Researcher: The target is a HIRAN domain-containing protein from Mycobacteriales, possibly just one domain of it, with this sequence: MAHSGLLFRTNAIQTPATVARLIVTRRDPDSTYWAIGFLDKLVDGTFEFAYLQTAVKHPSFVPLIGFSDVRRRYRRAQMFSAFAERVIGAKRADRPQYLASLNLAEDADSWEILTASGGYREGDTIELIALPEIDQADGRTEARFLPHGIRYCTDEASRAISALARDAVLGLQREPDNPVNPAAIRITHRDLHLGYVPDPLIDYVSAVISGGQTRLSVVQANPPETNPHLRLLLRLDGVLRGPSPFDGPQWRTEA

The starting design is a 63-residue minibinder: MPKTITLEYDGTTFKVKRSKFKKNKYGSKTLYTAKEKKGDKTTTFSYLEDKNGKVIAVYAKTQ

In silico complex, binder last:
């Protein structure tokens, strides 16, 4: 019986490639979120963290605990404690139900949990958002995110969330009359409002809408007893017809 | 029927069953990792596939 094989030749690579990236964000007192830096998982299983140049220059900037040197690219073989502490413990009795609420397999690792949960922790101003994936060849793109502002939706909207099936299609609506942020993008189901695109993703989502092939769909909808920021996990598919907003200078790291 | 991946690293050829790779899915990408011994050395192989199964990154390290 013939074996099939895949042949690689590896070049001497000084720095392993990035497998996945999370945008580390902080919430201001006015409930707007702004990007602080990137948390990266590398192909060799190590992790990196670096601040954005724009974050370091922000008037309200305060370094994260454990990351006091803003000019350093941090690298560790294990996930940094500041992020690892946001992941449910392996021996928790409620772990299977929690993983199911994130649409995760029982053997999900800490990175997968951190990504799907956004790093939620009560009383915290930090949220992690998966960097959207963009196919360089054709501009096809996918993002996953937790909507912001679900806890302020109407009772009718909250019931509608509970009735959503996986892969149900939702709407995106620009809100130019929004008094807080005229760039805001509302998430809709029929005429109901189900929260907002997170602030750090607004430019990206706007660019995907302009590409004309936008599909927003449900990955996971959870019952009303679920923590509000974990009620709804969404997937955006589309095409970027120009350069990624994440290639812009506002996304350059300090290190 | 078993499938075998042929990997070349630093002049050495490794033939590794695909089933020996631990896989983890990170978004649309899948990371496969395996360890192989030759003599007293252990080489860790990782490769990253995109959503279409195309290999887009490879890593190897011998200890």

How does it sit on the target?

Modeller: Every structure and every effect on binding here is computed, not measured. The binder's first strand pairs backbone to backbone with target L6 and F8, and binder L7, Y47, V55 and V58 gather around that phenylalanine. Binder L31 and L48 rest against target V19, while Y59 meets target V43 and D44. On the third strand, Y26 lies among target V19, K41, D109, W111 and E112, and both it and N24 hydrogen-bond to D109. In the next loop, binder S28 hydrogen-bonds to target E133.

Researcher: What does the first step, Y26W, do?

Modeller: It is predicted to diminish binding greatly. The tyrosine fits among nonpolar and charged target side chains while bonding to target D109, but with tryptophan the binder cannot be placed reliably. The larger ring may not fit, and it lacks the hydroxyl. The starting design remains the incumbent, the best so far and the base for the next mutation.

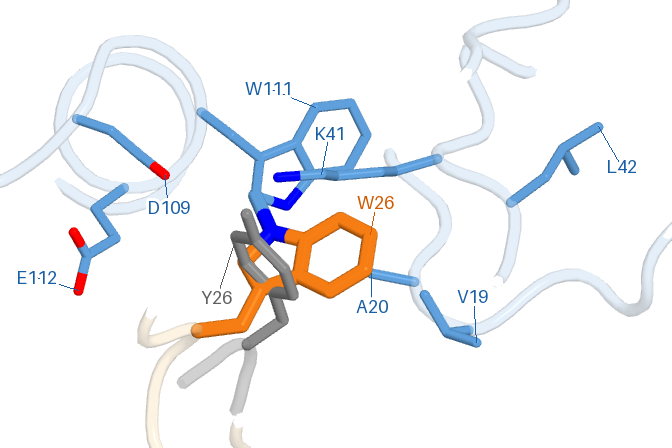
Y26W, with the old side chain in gray, the new one in orange, and target residues including V19, D109 and W111 in blue. Throughout, dashed lines are the polar contacts of just the one model drawn; the discussion ignores those that don't recur across predictions.

Researcher: What about L48A, on the fifth strand?

Modeller: Predicted affinity decreases, so leucine stays. It lies against target V19, whereas alanine only grazes V19 and V43, probably leaving that nonpolar patch less well covered. Binder A57 picks up target V43, but binder T6 loses its backbone bonds to target L6 and F8.

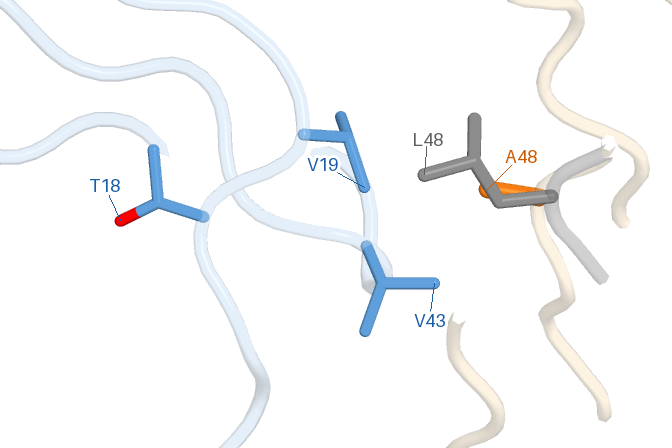
L48A beside target T18, V19 and V43.

Researcher: And V58L, on the sixth strand?

Modeller: That ranks higher and becomes the incumbent. Valine touches target F8, and the longer leucine reaches target L6 as well, which plausibly extends the hydrophobic cluster. The first strand adjusts too: binder L7 meets target L6 and binder E8 makes a backbone bond to it, while binder T6 gives up its bond to target F8.

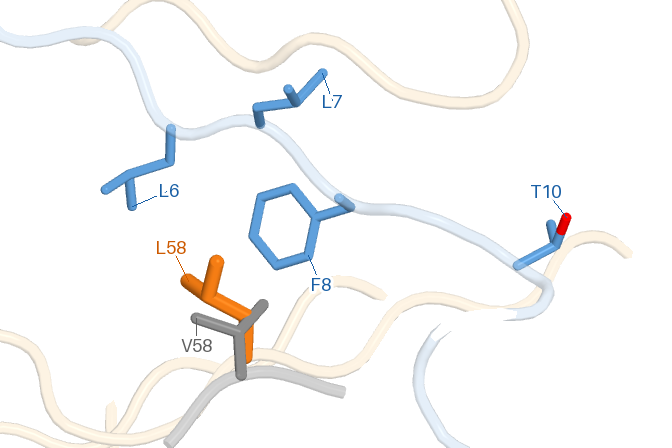
V58L with target L6, L7, F8 and T10.

Researcher: How does L48M fare on that background?

Modeller: It is predicted to bind much more weakly and is dropped. Methionine still contacts target V19, as leucine does, though binder E8 and L58 lose their hold on target L6. A flexible, unbranched chain may fill the space less well, but the local contacts hardly explain so large an effect.

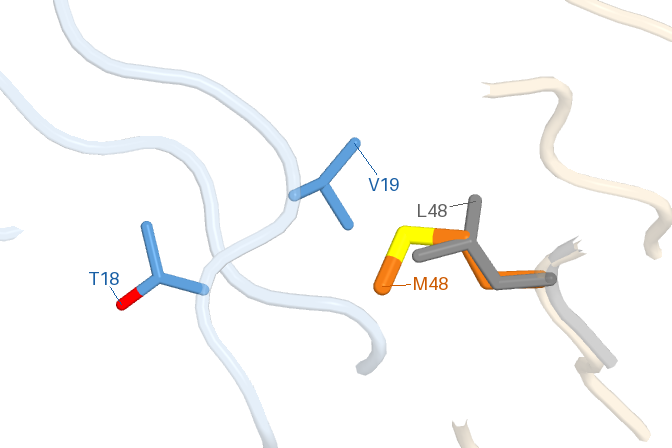
L48M next to target T18 and V19.

Researcher: What happens with S46A, on the same strand?

Modeller: Predicted affinity is essentially unchanged, and the incumbent keeps serine. In this pose either residue only brushes target F8 and V43, so the hydroxyl seems to contribute little.

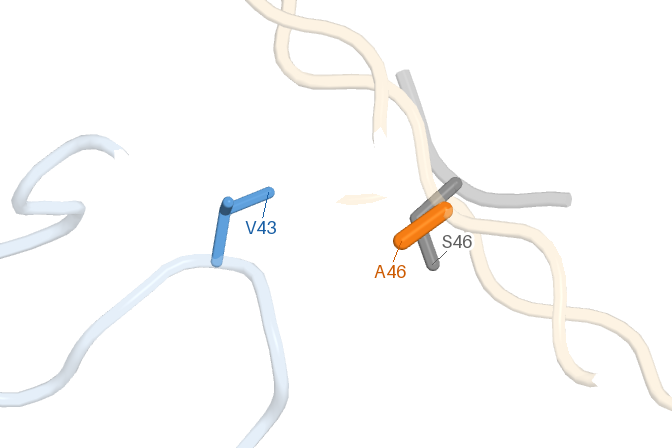
S46A near target V43.

Researcher: What if the mutation is L48Y?

Modeller: The design ranks far lower. Leucine's contact with target V19 gives way to a complex with no dependable arrangement, perhaps because the ring is too bulky. With alanine and methionine also falling short, the site appears to favor leucine's particular size and shape.

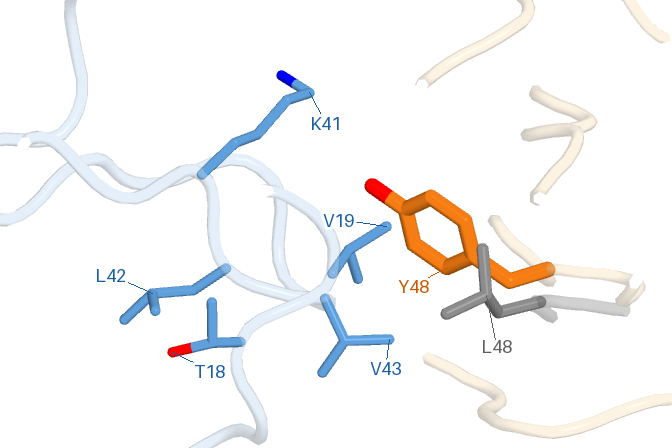
L48Y among target T18, V19, K41, L42 and V43.

Researcher: And L31F, on the fourth strand?

Modeller: Predicted affinity decreases sharply, so L31 is retained. In the incumbent it only skims target V19 and V43, yet phenylalanine leaves the binder's placement uncertain. Light contact, it seems, need not mean there is room for a rigid ring.

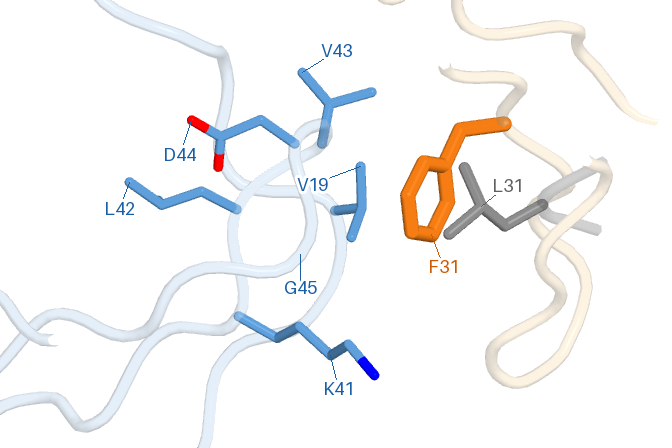
L31F with target V19 and the stretch from K41 to G45.

Researcher: What does M1L do at the binder's amino terminus?

Modeller: It ranks about level with the incumbent and is not kept. Neither side chain has a lasting contact with the target. Binder P2 comes to rest against target S4, with no evident benefit.

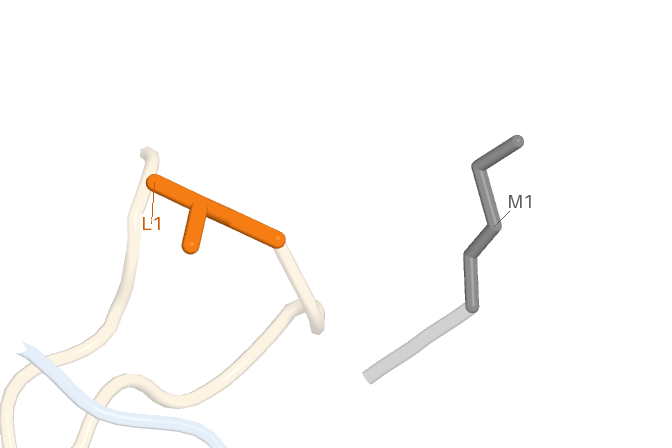
M1L, with the old binder laid onto the new pose and no target residue close enough to draw.

Researcher: How about K29F, on the fourth strand?

Modeller: It is predicted to diminish binding severely. The lysine sits at the fringe of target T18, V19 and E133, and the phenylalanine variant has no trustworthy pose. A flexible, positive side chain may suit the neighborhood of that glutamate better than an aromatic one, although such faint contacts leave the cause open. Lysine stays.

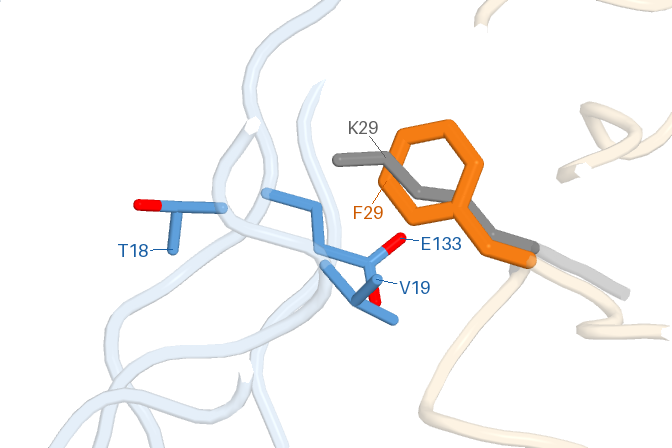
K29F near target T18, V19 and E133.

Researcher: The next step combines I5L, on the first strand, with S46D. What is the result?

Modeller: Predicted affinity is much lower, and neither is carried forward. Binder I5 lies against target L6, while leucine there scarcely reaches target G5, and binder L7, E8 and Y47 also lose contact with target L6. The aspartate presses closer to target V43 than serine does, putting a charge beside a nonpolar side chain. Either change could be costly, and this step cannot separate them.

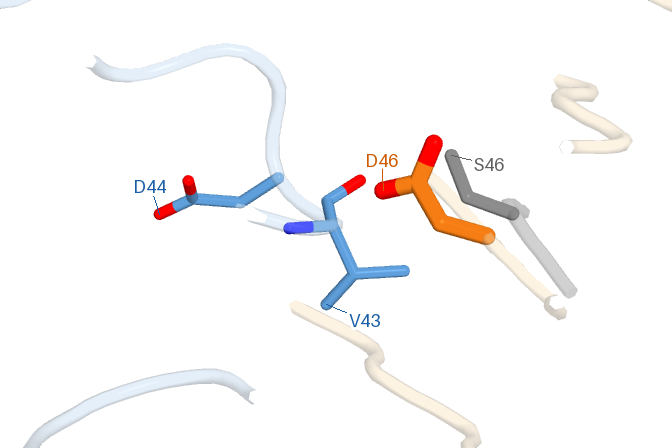
S46D with target V43 and D44.

Researcher: What about K51N, in the loop after the fifth strand?

Modeller: Predicted binding hardly moves, so K51 remains. The lysine is close to target R140, another positive charge, and asparagine makes no persistent contact. Removing a repulsion might be expected to help, but this one may be weak, as it often is where water screens the charges.

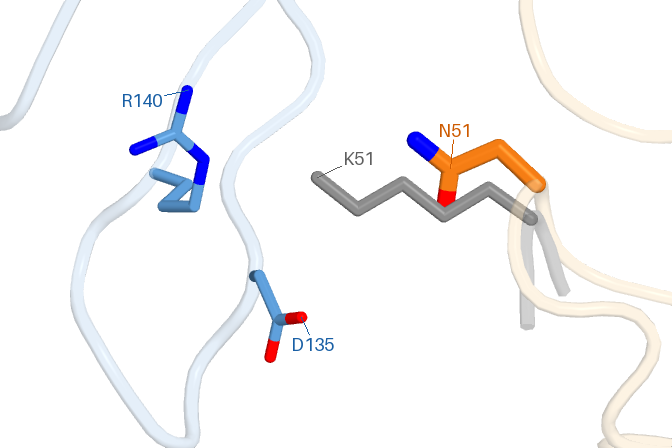
K51N alongside target D135 and R140.

Researcher: And L58K together with Y59H, on the sixth strand?

Modeller: The pair is predicted to boost binding, and both join the incumbent. Lysine gives up leucine's contact with target L6 but still lies against target F8 and adds a hydrogen bond to the backbone of target L7. Its hydrocarbon stem and polar tip allow it to do both jobs. Histidine keeps the tyrosine's contacts with target V43 and D44, and binder D10 now meets target T10. Neither mutation appears alone, so the credit belongs to the pair.

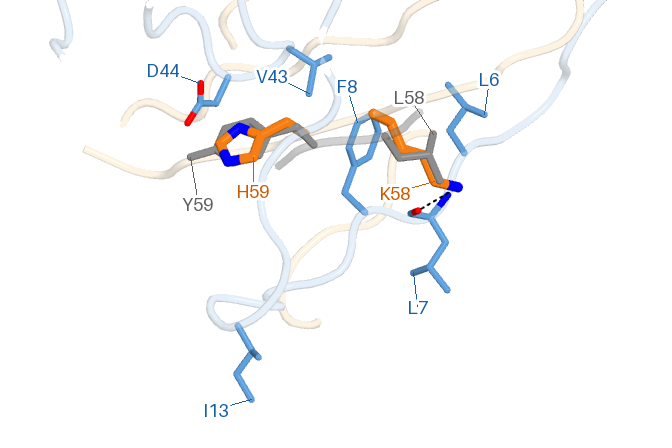
L58K and Y59H with target residues including L7, F8, V43 and D44.

Researcher: How does K51S compare with that design?

Modeller: It ranks about the same and is set aside. In this incumbent K51 forms a salt bridge with target D135, while serine has no stable partner. Since the bridge goes at no apparent cost, it probably carries little of the interface.

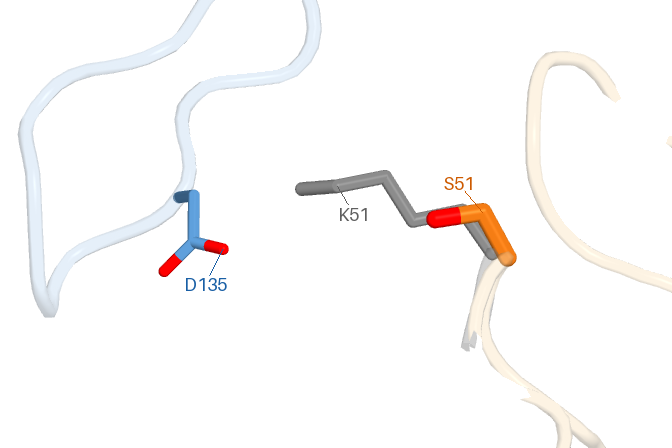
K51S near target D135.

Researcher: What comes of Y47H, on the fifth strand?

Modeller: The variant is predicted to bind more weakly, so tyrosine stays. Its ring rests on target L6, whereas histidine makes no consistent contact. The binder shifts, bringing its L31 onto target V19 but taking its I5 off target L6 and breaking the backbone bonds from its T6 to target S4 and L6. The smaller, more polar ring may support this edge less well.

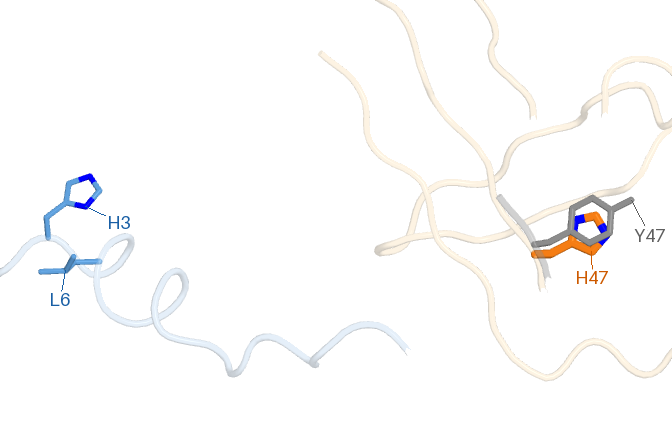
Y47H with target H3 and L6.

Researcher: And N24K, on the third strand?

Modeller: Predicted affinity increases, making this the incumbent. Before the mutation, asparagine hydrogen-bonds to target E112. Lysine forms salt bridges with both target D109 and E112, lies along E112, and bonds to the backbone of target D107. A long, positive side chain seems well matched to this acidic patch. The pose shifts as well: binder L31 settles on target V19 and K51 on target D135, while binder I5 and T6 lose their contacts near the target's amino terminus.

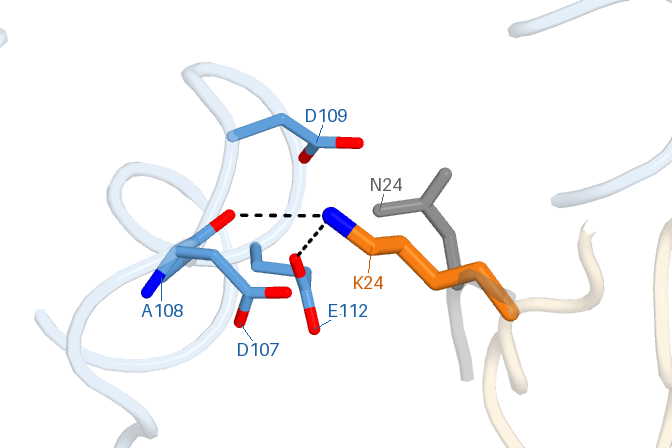
N24K beside target D107, A108, D109 and E112.

Researcher: What does S46L do from there?

Modeller: It ranks lower and is not kept. In this pose serine hydrogen-bonds to the backbone of target V43. Leucine's side chain cannot, and only glances off that residue, while binder L31 loses target V19. Because alanine is tolerated in an earlier incumbent, added bulk may matter more than the missing hydroxyl.

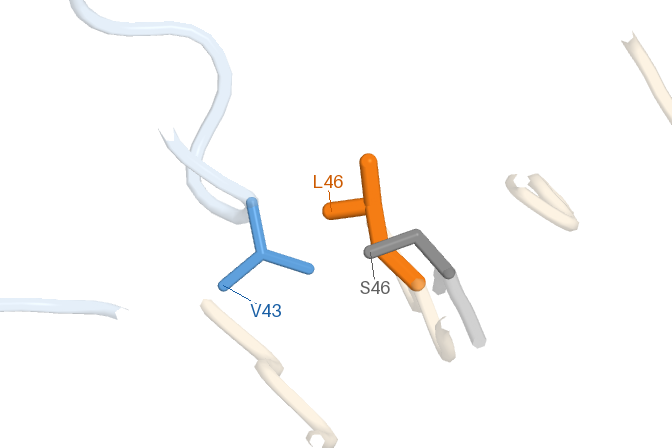
S46L next to target V43.

Researcher: Which design ranks highest overall?

Modeller: The one carrying N24K, V58K and Y59H relative to the start: MPKTITLEYDGTTFKVKRSKFKKKKYGSKTLYTAKEKKGDKTTTFSYLEDKNGKVIAKHAKTQ

It is predicted to bind far more tightly than the starting design, and its interface is modelled with confidence. That interface centers on target V19, V43 and D44, the patch around D109, W111 and E112, and E133 and D135. The earlier contacts with target L6 to F8, including those of binder K58, no longer stand out.

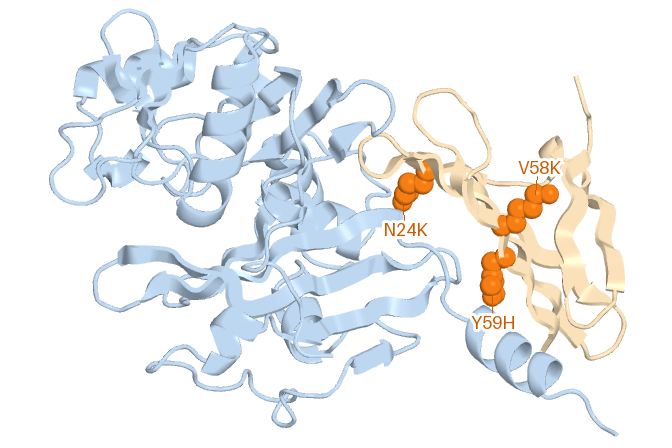
The whole final complex, with the target in pale blue, the binder in pale orange, and side chains that differ from the start as orange spheres.

Researcher: So what does this target want from a binder?

Modeller: The predictions favor a lysine at binder position 24, facing target D109 and E112, and a tyrosine at 26 that both fills the site between target V19 and W111 and bonds to D109. They favor leucines at 31 and 48 against target V19, and a small residue at 46 beside target V43. Lysine at 58 and histidine at 59 are favored as a pair, and tyrosine over histidine at 47. Binder S28 bonds to target E133 in both the starting and final designs, though no mutation tests it, while positions 1 and 51 tolerate the changes tried.

They argue against a larger ring at 26, aromatic replacements at 29, 31 or 48, a shorter or more flexible chain at 48, and bulk at 46. Overall, they favor closely fitted side chains around target V19 and positive charge that reaches the acidic patch at D109 and E112.